User: I have a 94-residue minibinder for a thioredoxin-like fold domain-containing protein from a Thorarchaeota archaeon. How does the starting design sit on it?

Target sequence: MDKKVKVTVFLPVGVCGCSQTGFLQRVYMAVQKHSDIVEYDEASADSEAAKKAGVSYRGVLVGSRLLQANPTVQMIEEAILAEAEQMRKR

Starting design: GPFKFFSEKEEKKIAKEVKKEFKKAAKKIKKKDPDISAKELWNRSANIAEKSAAKNLGGLVVKKKSPLVRLALRLMVYKAIEYIGPEDLLKLLQ

A model of the two together, with the target as the first chain:
Amino acid sequence: MDKKVKVTVFLPVGVCGCSQTGFLQRVYMAVQKHSDIVEYDEASADSEAAKKAGVSYRGVLVGSRLLQANPTVQMIEEAILAEAEQMRKR
Amino acid sequence: GPFKFFSEKEEKKIAKEVKKEFKKAAKKIKKKDPDISAKELWNRSANIAEKSAAKNLGGLVVKKKSPLVRLALRLMVYKAIEYIGPEDLLKLLQ
Repeated sequence: MDKKVKVTVFLPVGVCGCSQTGFLQRVYMAVQKHSDIVEYDEASADSEAAKKAGVSYRGVLVGSRLLQANPTVQMIEEAILAEAEQMRKR
Repeated sequence: GPFKFFSEKEEKKIAKEVKKEFKKAAKKIKKKDPDISAKELWNRSANIAEKSAAKNLGGLVVKKKSPLVRLALRLMVYKAIEYIGPEDLLKLLQ
């Protein structure tokens, strides 16, 4: 079915992505646990999508929920599950 | 490997490709800017190597159109870059 939770990662431009390894590993761990219900995407922090989401450096957008700074695996996972629950009610 | 998408042979290929592209970029930058600091050389070379190595390694994920496989490759490339410190990069140029 097409009822997948959209998870978009925004990454900064002009720096080596290797400085983002810990952040991306946490995203990977959360998404992997729920891979059957997640549609994963990436965008730059200077994209139009980042502007619309209010991201200036780095973030994870789960549906309409923006997680900034350094979200934990649990925070990302909870956002995915919360969005999935809301989608079931729609 | 840490993400179970790549064999040990593929993981070695990733590390080798990153090291190759890192050295290539560092040589070009050092030639144009001989007085560049080790830290700045590392930063500029790493940025180039990240993109060129990921492009060259794209074939490892072609048949696996899973968003997780591409993320796993990206993480492995980043970890390979982080393994090579500024002083190690300078040694590669010798």

Advisor: The structures and binding effects here are all computed, and none has been checked by experiment.

The binder's third helix lies along a target helix, with L71, L75 and Y78 covering the target's L24. Binder residues F3, F5, L68, L71, A72 and L75 surround the target's Y28. From the second helix, W42, A46 and E50 reach the target's C16–C18 stretch, while binder R74 forms a salt bridge with E42 on a target strand.

User: What does N47Y do in the second helix?

Advisor: It is predicted to improve binding and becomes the current lead. The asparagine only grazes the target's V15 and C16. Tyrosine lies against G14, V15 and C16 and hydrogen-bonds to the G14 backbone. Glycine leaves the backbone accessible, which probably suits a long, flat side chain. The gain comes despite binder K79 losing its hydrogen bond to the target's Q25.

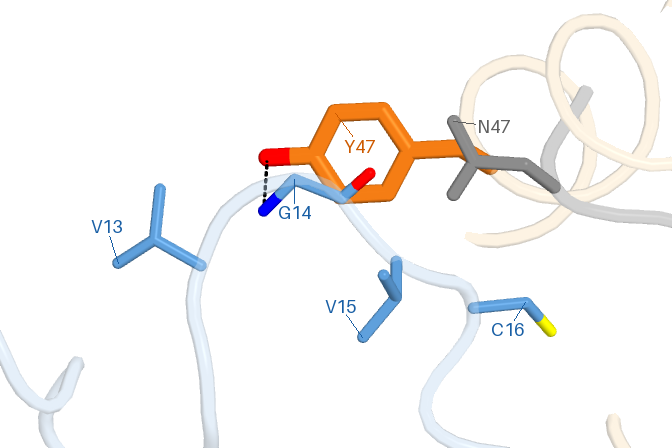
N47Y beside target V13–C16, with the old side chain gray, the new one orange and target residues blue. Throughout, dashed lines are the polar contacts of just the one model drawn; the discussion ignores those that don't recur across predictions.

User: And W42Y+L71V?

Advisor: This pair comes out behind in the prediction, so the lead stays. Binder W42 rests against the target's C18, whereas tyrosine finds no stable contact. Valine at 71 keeps the target's Y28 and Y40 but no longer reaches L24 or V27. Both side chains shrink, and either could be responsible.

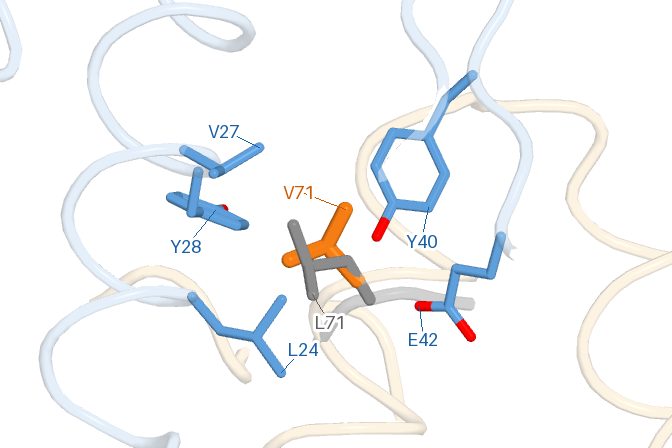
L71V with target L24, V27, Y28, Y40 and E42.

User: What about Y78W in the third helix?

Advisor: It is predicted to be deleterious and is dropped. Tyrosine covers the target's C16, G17, C18, T21 and L24. Tryptophan gives up C16 and adds L11 and Q20, while binder Y47 loses its hydrogen bond to target G14. The larger ring may disturb the fit along the loop, so touching more of the target need not help.

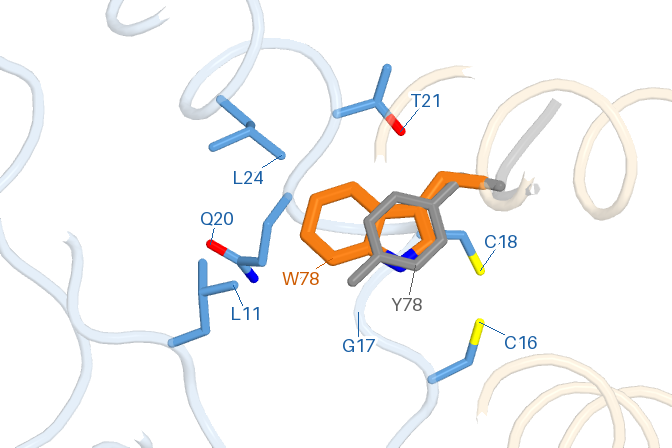
Y78W with target L11, C16–C18, Q20, T21 and L24.

User: How does A46R fare?

Advisor: The design is predicted to bind worse, and alanine stays. Either residue touches the target's C16, so arginine gains no partner. Meanwhile the hydrogen bonds from binder Y47 to target G14 and from the binder's P2 backbone to target Y28 disappear. A long, charged side chain is probably awkward this close to the loop.

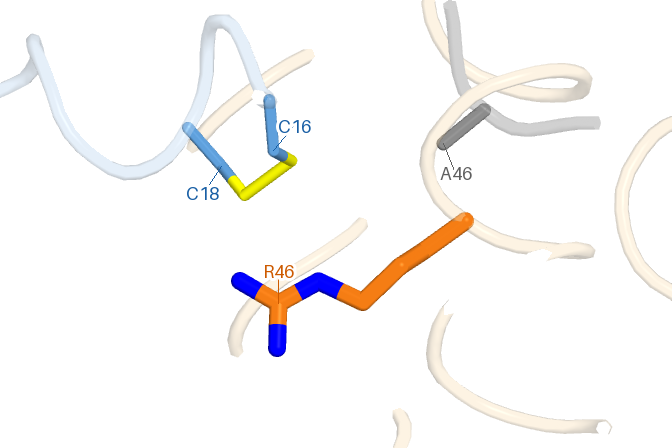
A46R with target C16 and C18.

User: What happens with P67D, just before the third helix?

Advisor: It is predicted to be harmful and is not kept. In the lead, proline touches the target's S35. Aspartate meets Y40 instead, and the same hydrogen bonds from binder Y47 and P2 are lost. Proline's rigidity may help position the helix, and aspartate brings a charge with no evident partner.

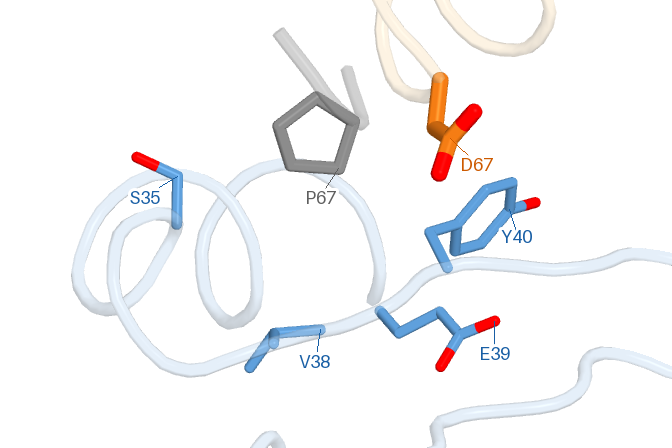
P67D with target S35, V38, E39 and Y40.

User: And its neighbor, S66N?

Advisor: S66N comes out ahead in the prediction and becomes the current lead. Neither serine nor asparagine holds a contact with the target, but the binder settles differently. Its K4 gains a backbone hydrogen bond to target Y28 and touches Q32, and its K39 reaches target V15. The P2 and Y47 hydrogen bonds go, as does the A46 contact with target C16. The effect appears indirect, and the contacts do not explain the net gain.

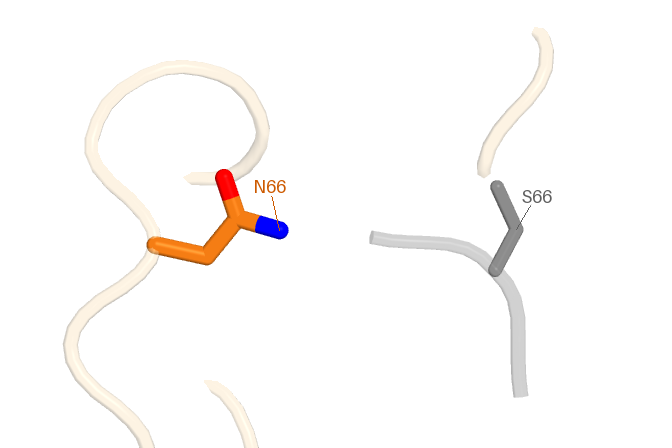
S66N, with the old binder superimposed on the new pose and no target residue near enough to draw.

User: What does W42I do?

Advisor: It is predicted to impair binding severely and is discarded. In the lead, the binder's tryptophan spans the target's C16, G17 and C18. With isoleucine, no reliable binding arrangement emerges. Together with the earlier tyrosine's lost contact, this suggests that the broad ring matters in this pose, beyond simply being hydrophobic.

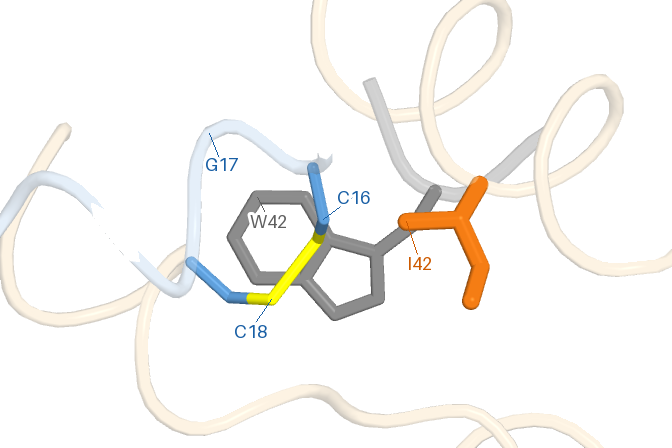
W42I overlaid on the earlier design's pose, with target C16, G17 and C18.

User: How about L71N+Y78K?

Advisor: That design is predicted to bind far worse, leaving the lead unchanged. Binder L71 sits against the target's L24, Y28 and Y40, and Y78 against G17 and T21. The variant cannot be placed with confidence. Burying an amide or a charge on this largely nonpolar surface is probably costly, though the two effects cannot be separated.

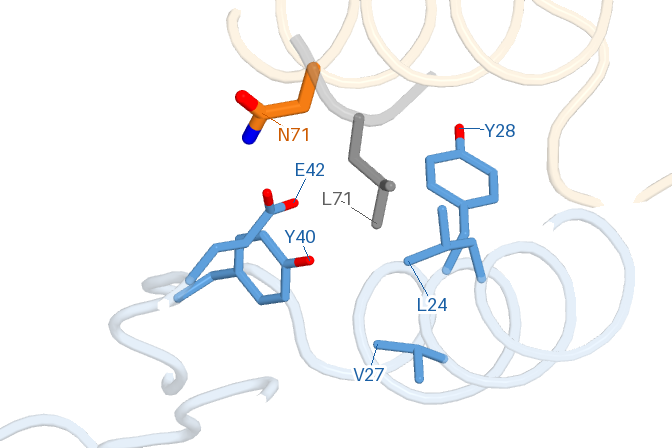
L71N overlaid on the earlier design's pose, with target L24, V27, Y28, Y40 and E42.

User: And F5G, near the N-terminus?

Advisor: The prediction puts it behind, so phenylalanine stays. F5 leans on the target's Y28, and glycine has no side chain to replace that contact. Binder K39 and W42 also lose target C16, although E50 gains a hydrogen bond to the target's G17 backbone. Losing the aromatic contact and loosening the binder's loop could both contribute.

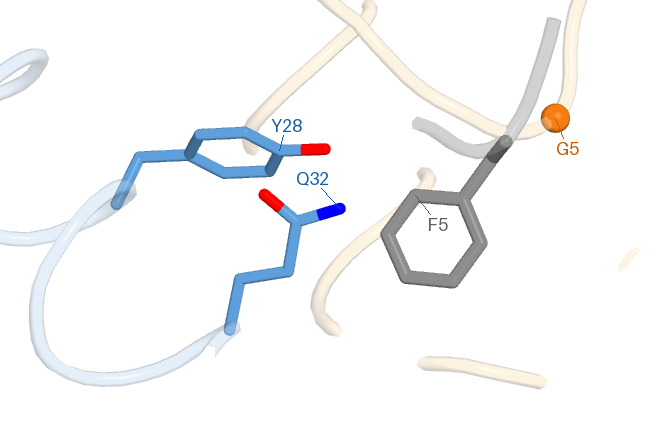
F5G with target Y28 and Q32.

User: What comes of F3Y+E82L?

Advisor: The pair is predicted to be beneficial and becomes the current lead. Tyrosine keeps the phenylalanine's contact with target Y28, and adds a hydrogen bond to Q25 and a backbone one to Y28. E82 has no steady partner in the preceding lead, whereas leucine meets the target's C18, a plausible match for a nonpolar side chain.

The pose also moves: binder A46 and Y47 regain contacts with the target's G14–C16 loop, while K4 lets go of Y28 and Q32. Neither mutation can be credited alone.

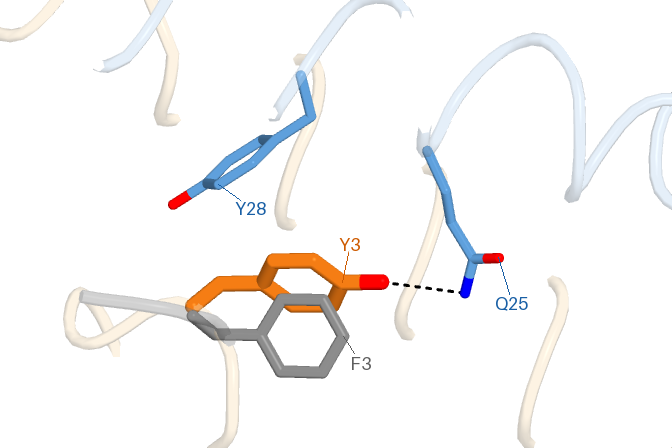
F3Y with target Q25 and Y28.

User: What about A46E+L68Y?

Advisor: It is predicted to be strongly deleterious and is set aside. Binder A46 touches the target's C16, and L68 fits against Y28, V31 and Q32. The variant yields no dependable pose. Glutamate may be unwelcome at 46, as arginine seems to be, or tyrosine may crowd the target helix, or both.

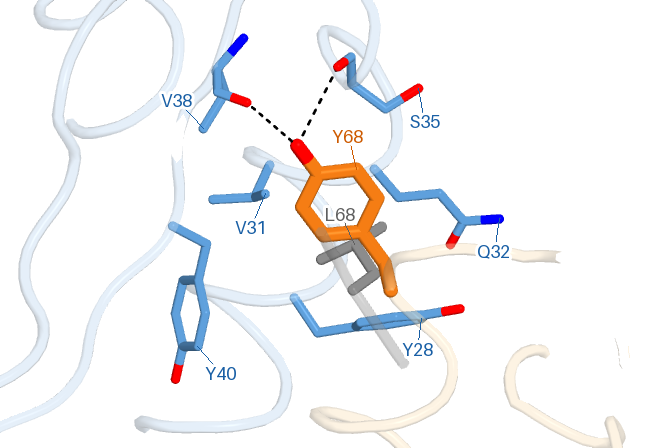
L68Y with target Y28, V31, Q32, S35, V38 and Y40.

User: And L68A+R70P?

Advisor: This design is predicted to bind better and takes over as the current lead. Alanine keeps the target's Y28 and Q32 but gives up V31. R70 only brushes the target's E42, whereas proline rests against Y40. Binder P67 now reaches target V31 and V38, and A72 meets Y28.

The smaller residue may let this end of the helix nestle closer, and proline is often tolerated in a helix's first turn. Their individual contributions are unknown.

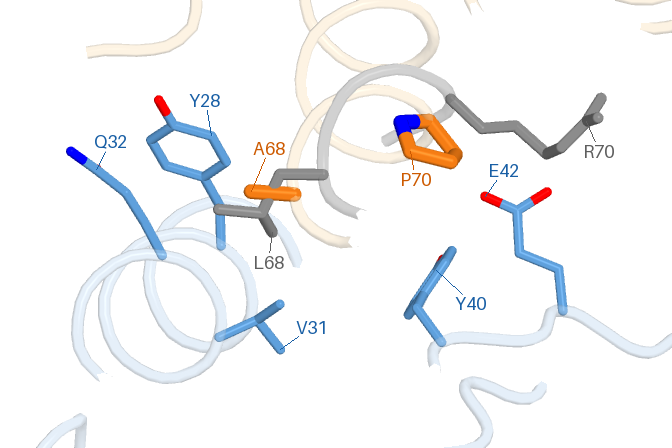
L68A+R70P with target Y28, V31, Q32, Y40 and E42.

User: What does L71H do?

Advisor: It falls far behind in the prediction, and leucine stays. Binder L71 now lies among the target's V27, Y28, V31 and Y40, and with histidine no trustworthy pose is found. This single mutation isolates the position: a rigid, polar ring probably suits the hydrophobic hollow poorly, in keeping with the earlier designs that replace this leucine.

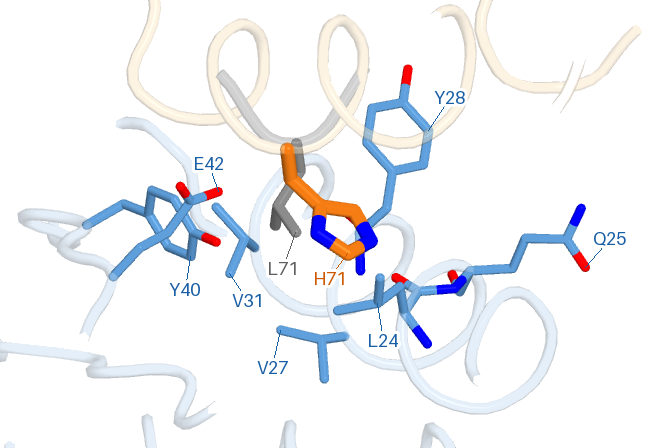
L71H overlaid on the earlier design's pose, with target L24, Q25, V27, Y28, V31, Y40 and E42.

User: How about G85S, in the loop after the third helix?

Advisor: It is predicted to be neutral, so the lead keeps glycine. Neither residue makes a lasting contact with the target. A backbone hydrogen bond appears between binder Y3 and target Y28, without appreciably changing the outcome.

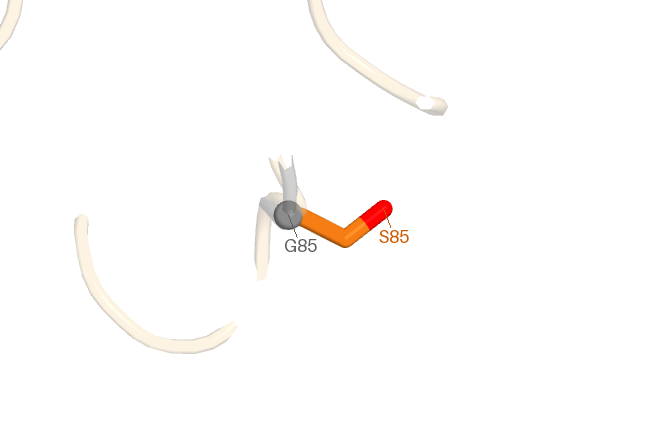
G85S, with no target residue near enough to draw.

User: And F5G+L71H together?

Advisor: The combination is predicted to be very harmful and is not carried forward. It removes the binder's F5 ring from target Y28 and its leucine from the hollow beside Y40, and the binder's placement becomes uncertain. L71H alone already has that effect, so this says little more about F5G.

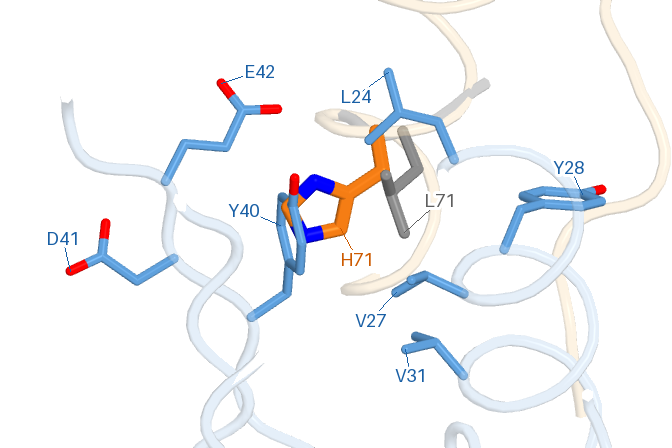
L71H overlaid on the earlier design's pose, with target L24, V27, Y28, V31 and Y40–E42.

User: What about L90I, in the fourth helix?

Advisor: Predicted binding is essentially unchanged, and the lead stays as it is. Neither leucine nor isoleucine engages the target, so a conservative swap here probably leaves the interface undisturbed.

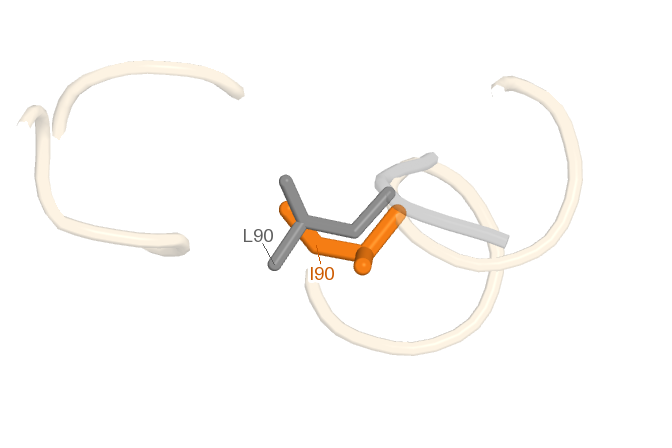
L90I, with no target residue within drawing range.

User: How does A68S+L75Q fare?

Advisor: It is predicted to impair binding greatly and is dropped. Binder A68 touches the target's Y28 and Q32, while L75 runs along T21, L24, Q25 and Y28. The variant has no convincing pose. Both mutations put polar groups into close nonpolar packing. L75's central position makes it the likelier cause, but neither is tested alone.

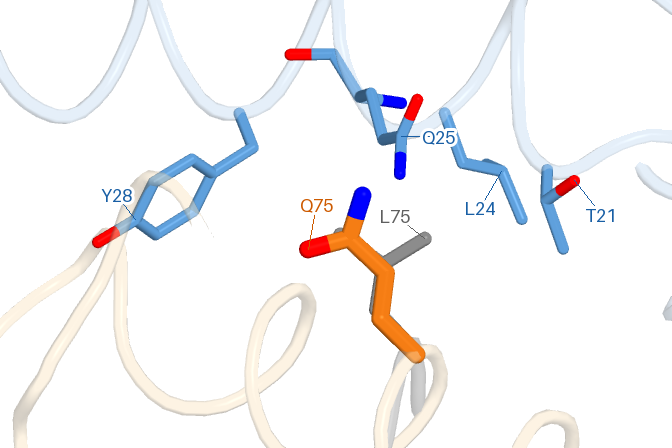
L75Q overlaid on the earlier design's pose, with target T21, L24, Q25 and Y28.

User: Which design is best overall, and what does this target want from a binder?

Advisor: The best carries F3Y+N47Y+S66N+L68A+R70P+E82L. It is predicted to bind far better than the start, with a confidently modeled interface.

Final design: GPYKFFSEKEEKKIAKEVKKEFKKAAKKIKKKDPDISAKELWNRSAYIAEKSAAKNLGGLVVKKKNPAVPLALRLMVYKAILYIGPEDLLKLLQ

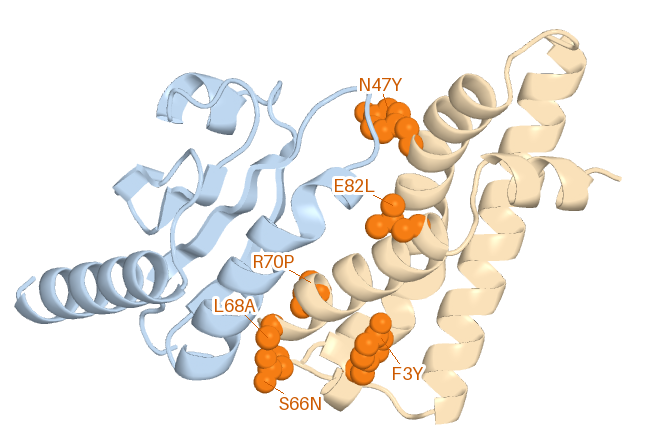
The final complex, with the target pale blue, the binder pale orange and side chains that differ from the start as orange spheres.

The predictions favor a nonpolar helix face against the target's T21, L24, V27, Y28, V31 and Y40. Leucine suits binder positions 71 and 75, with F5 adding an aromatic contact to target Y28. Compact P67, A68 and P70 fit at the helix's start, and R74 supplies a salt bridge to target E42.

Around the target's G14–C18 stretch, they favor binder tyrosines at 47 and 78, a small residue at 46, and nonpolar I81 and L82 against the cysteines. E50 hydrogen-bonds to the target's G17 backbone. W42 fares better than its replacements, and Y3 and N66 arrive in improved designs, although none of these holds a steady contact in the final model.

The predictions argue against polar or charged residues in the hydrophobic center, especially at binder position 71. They also disfavor long charged side chains at 46, aspartate at 67, tryptophan at 78 and removal of the ring at 5.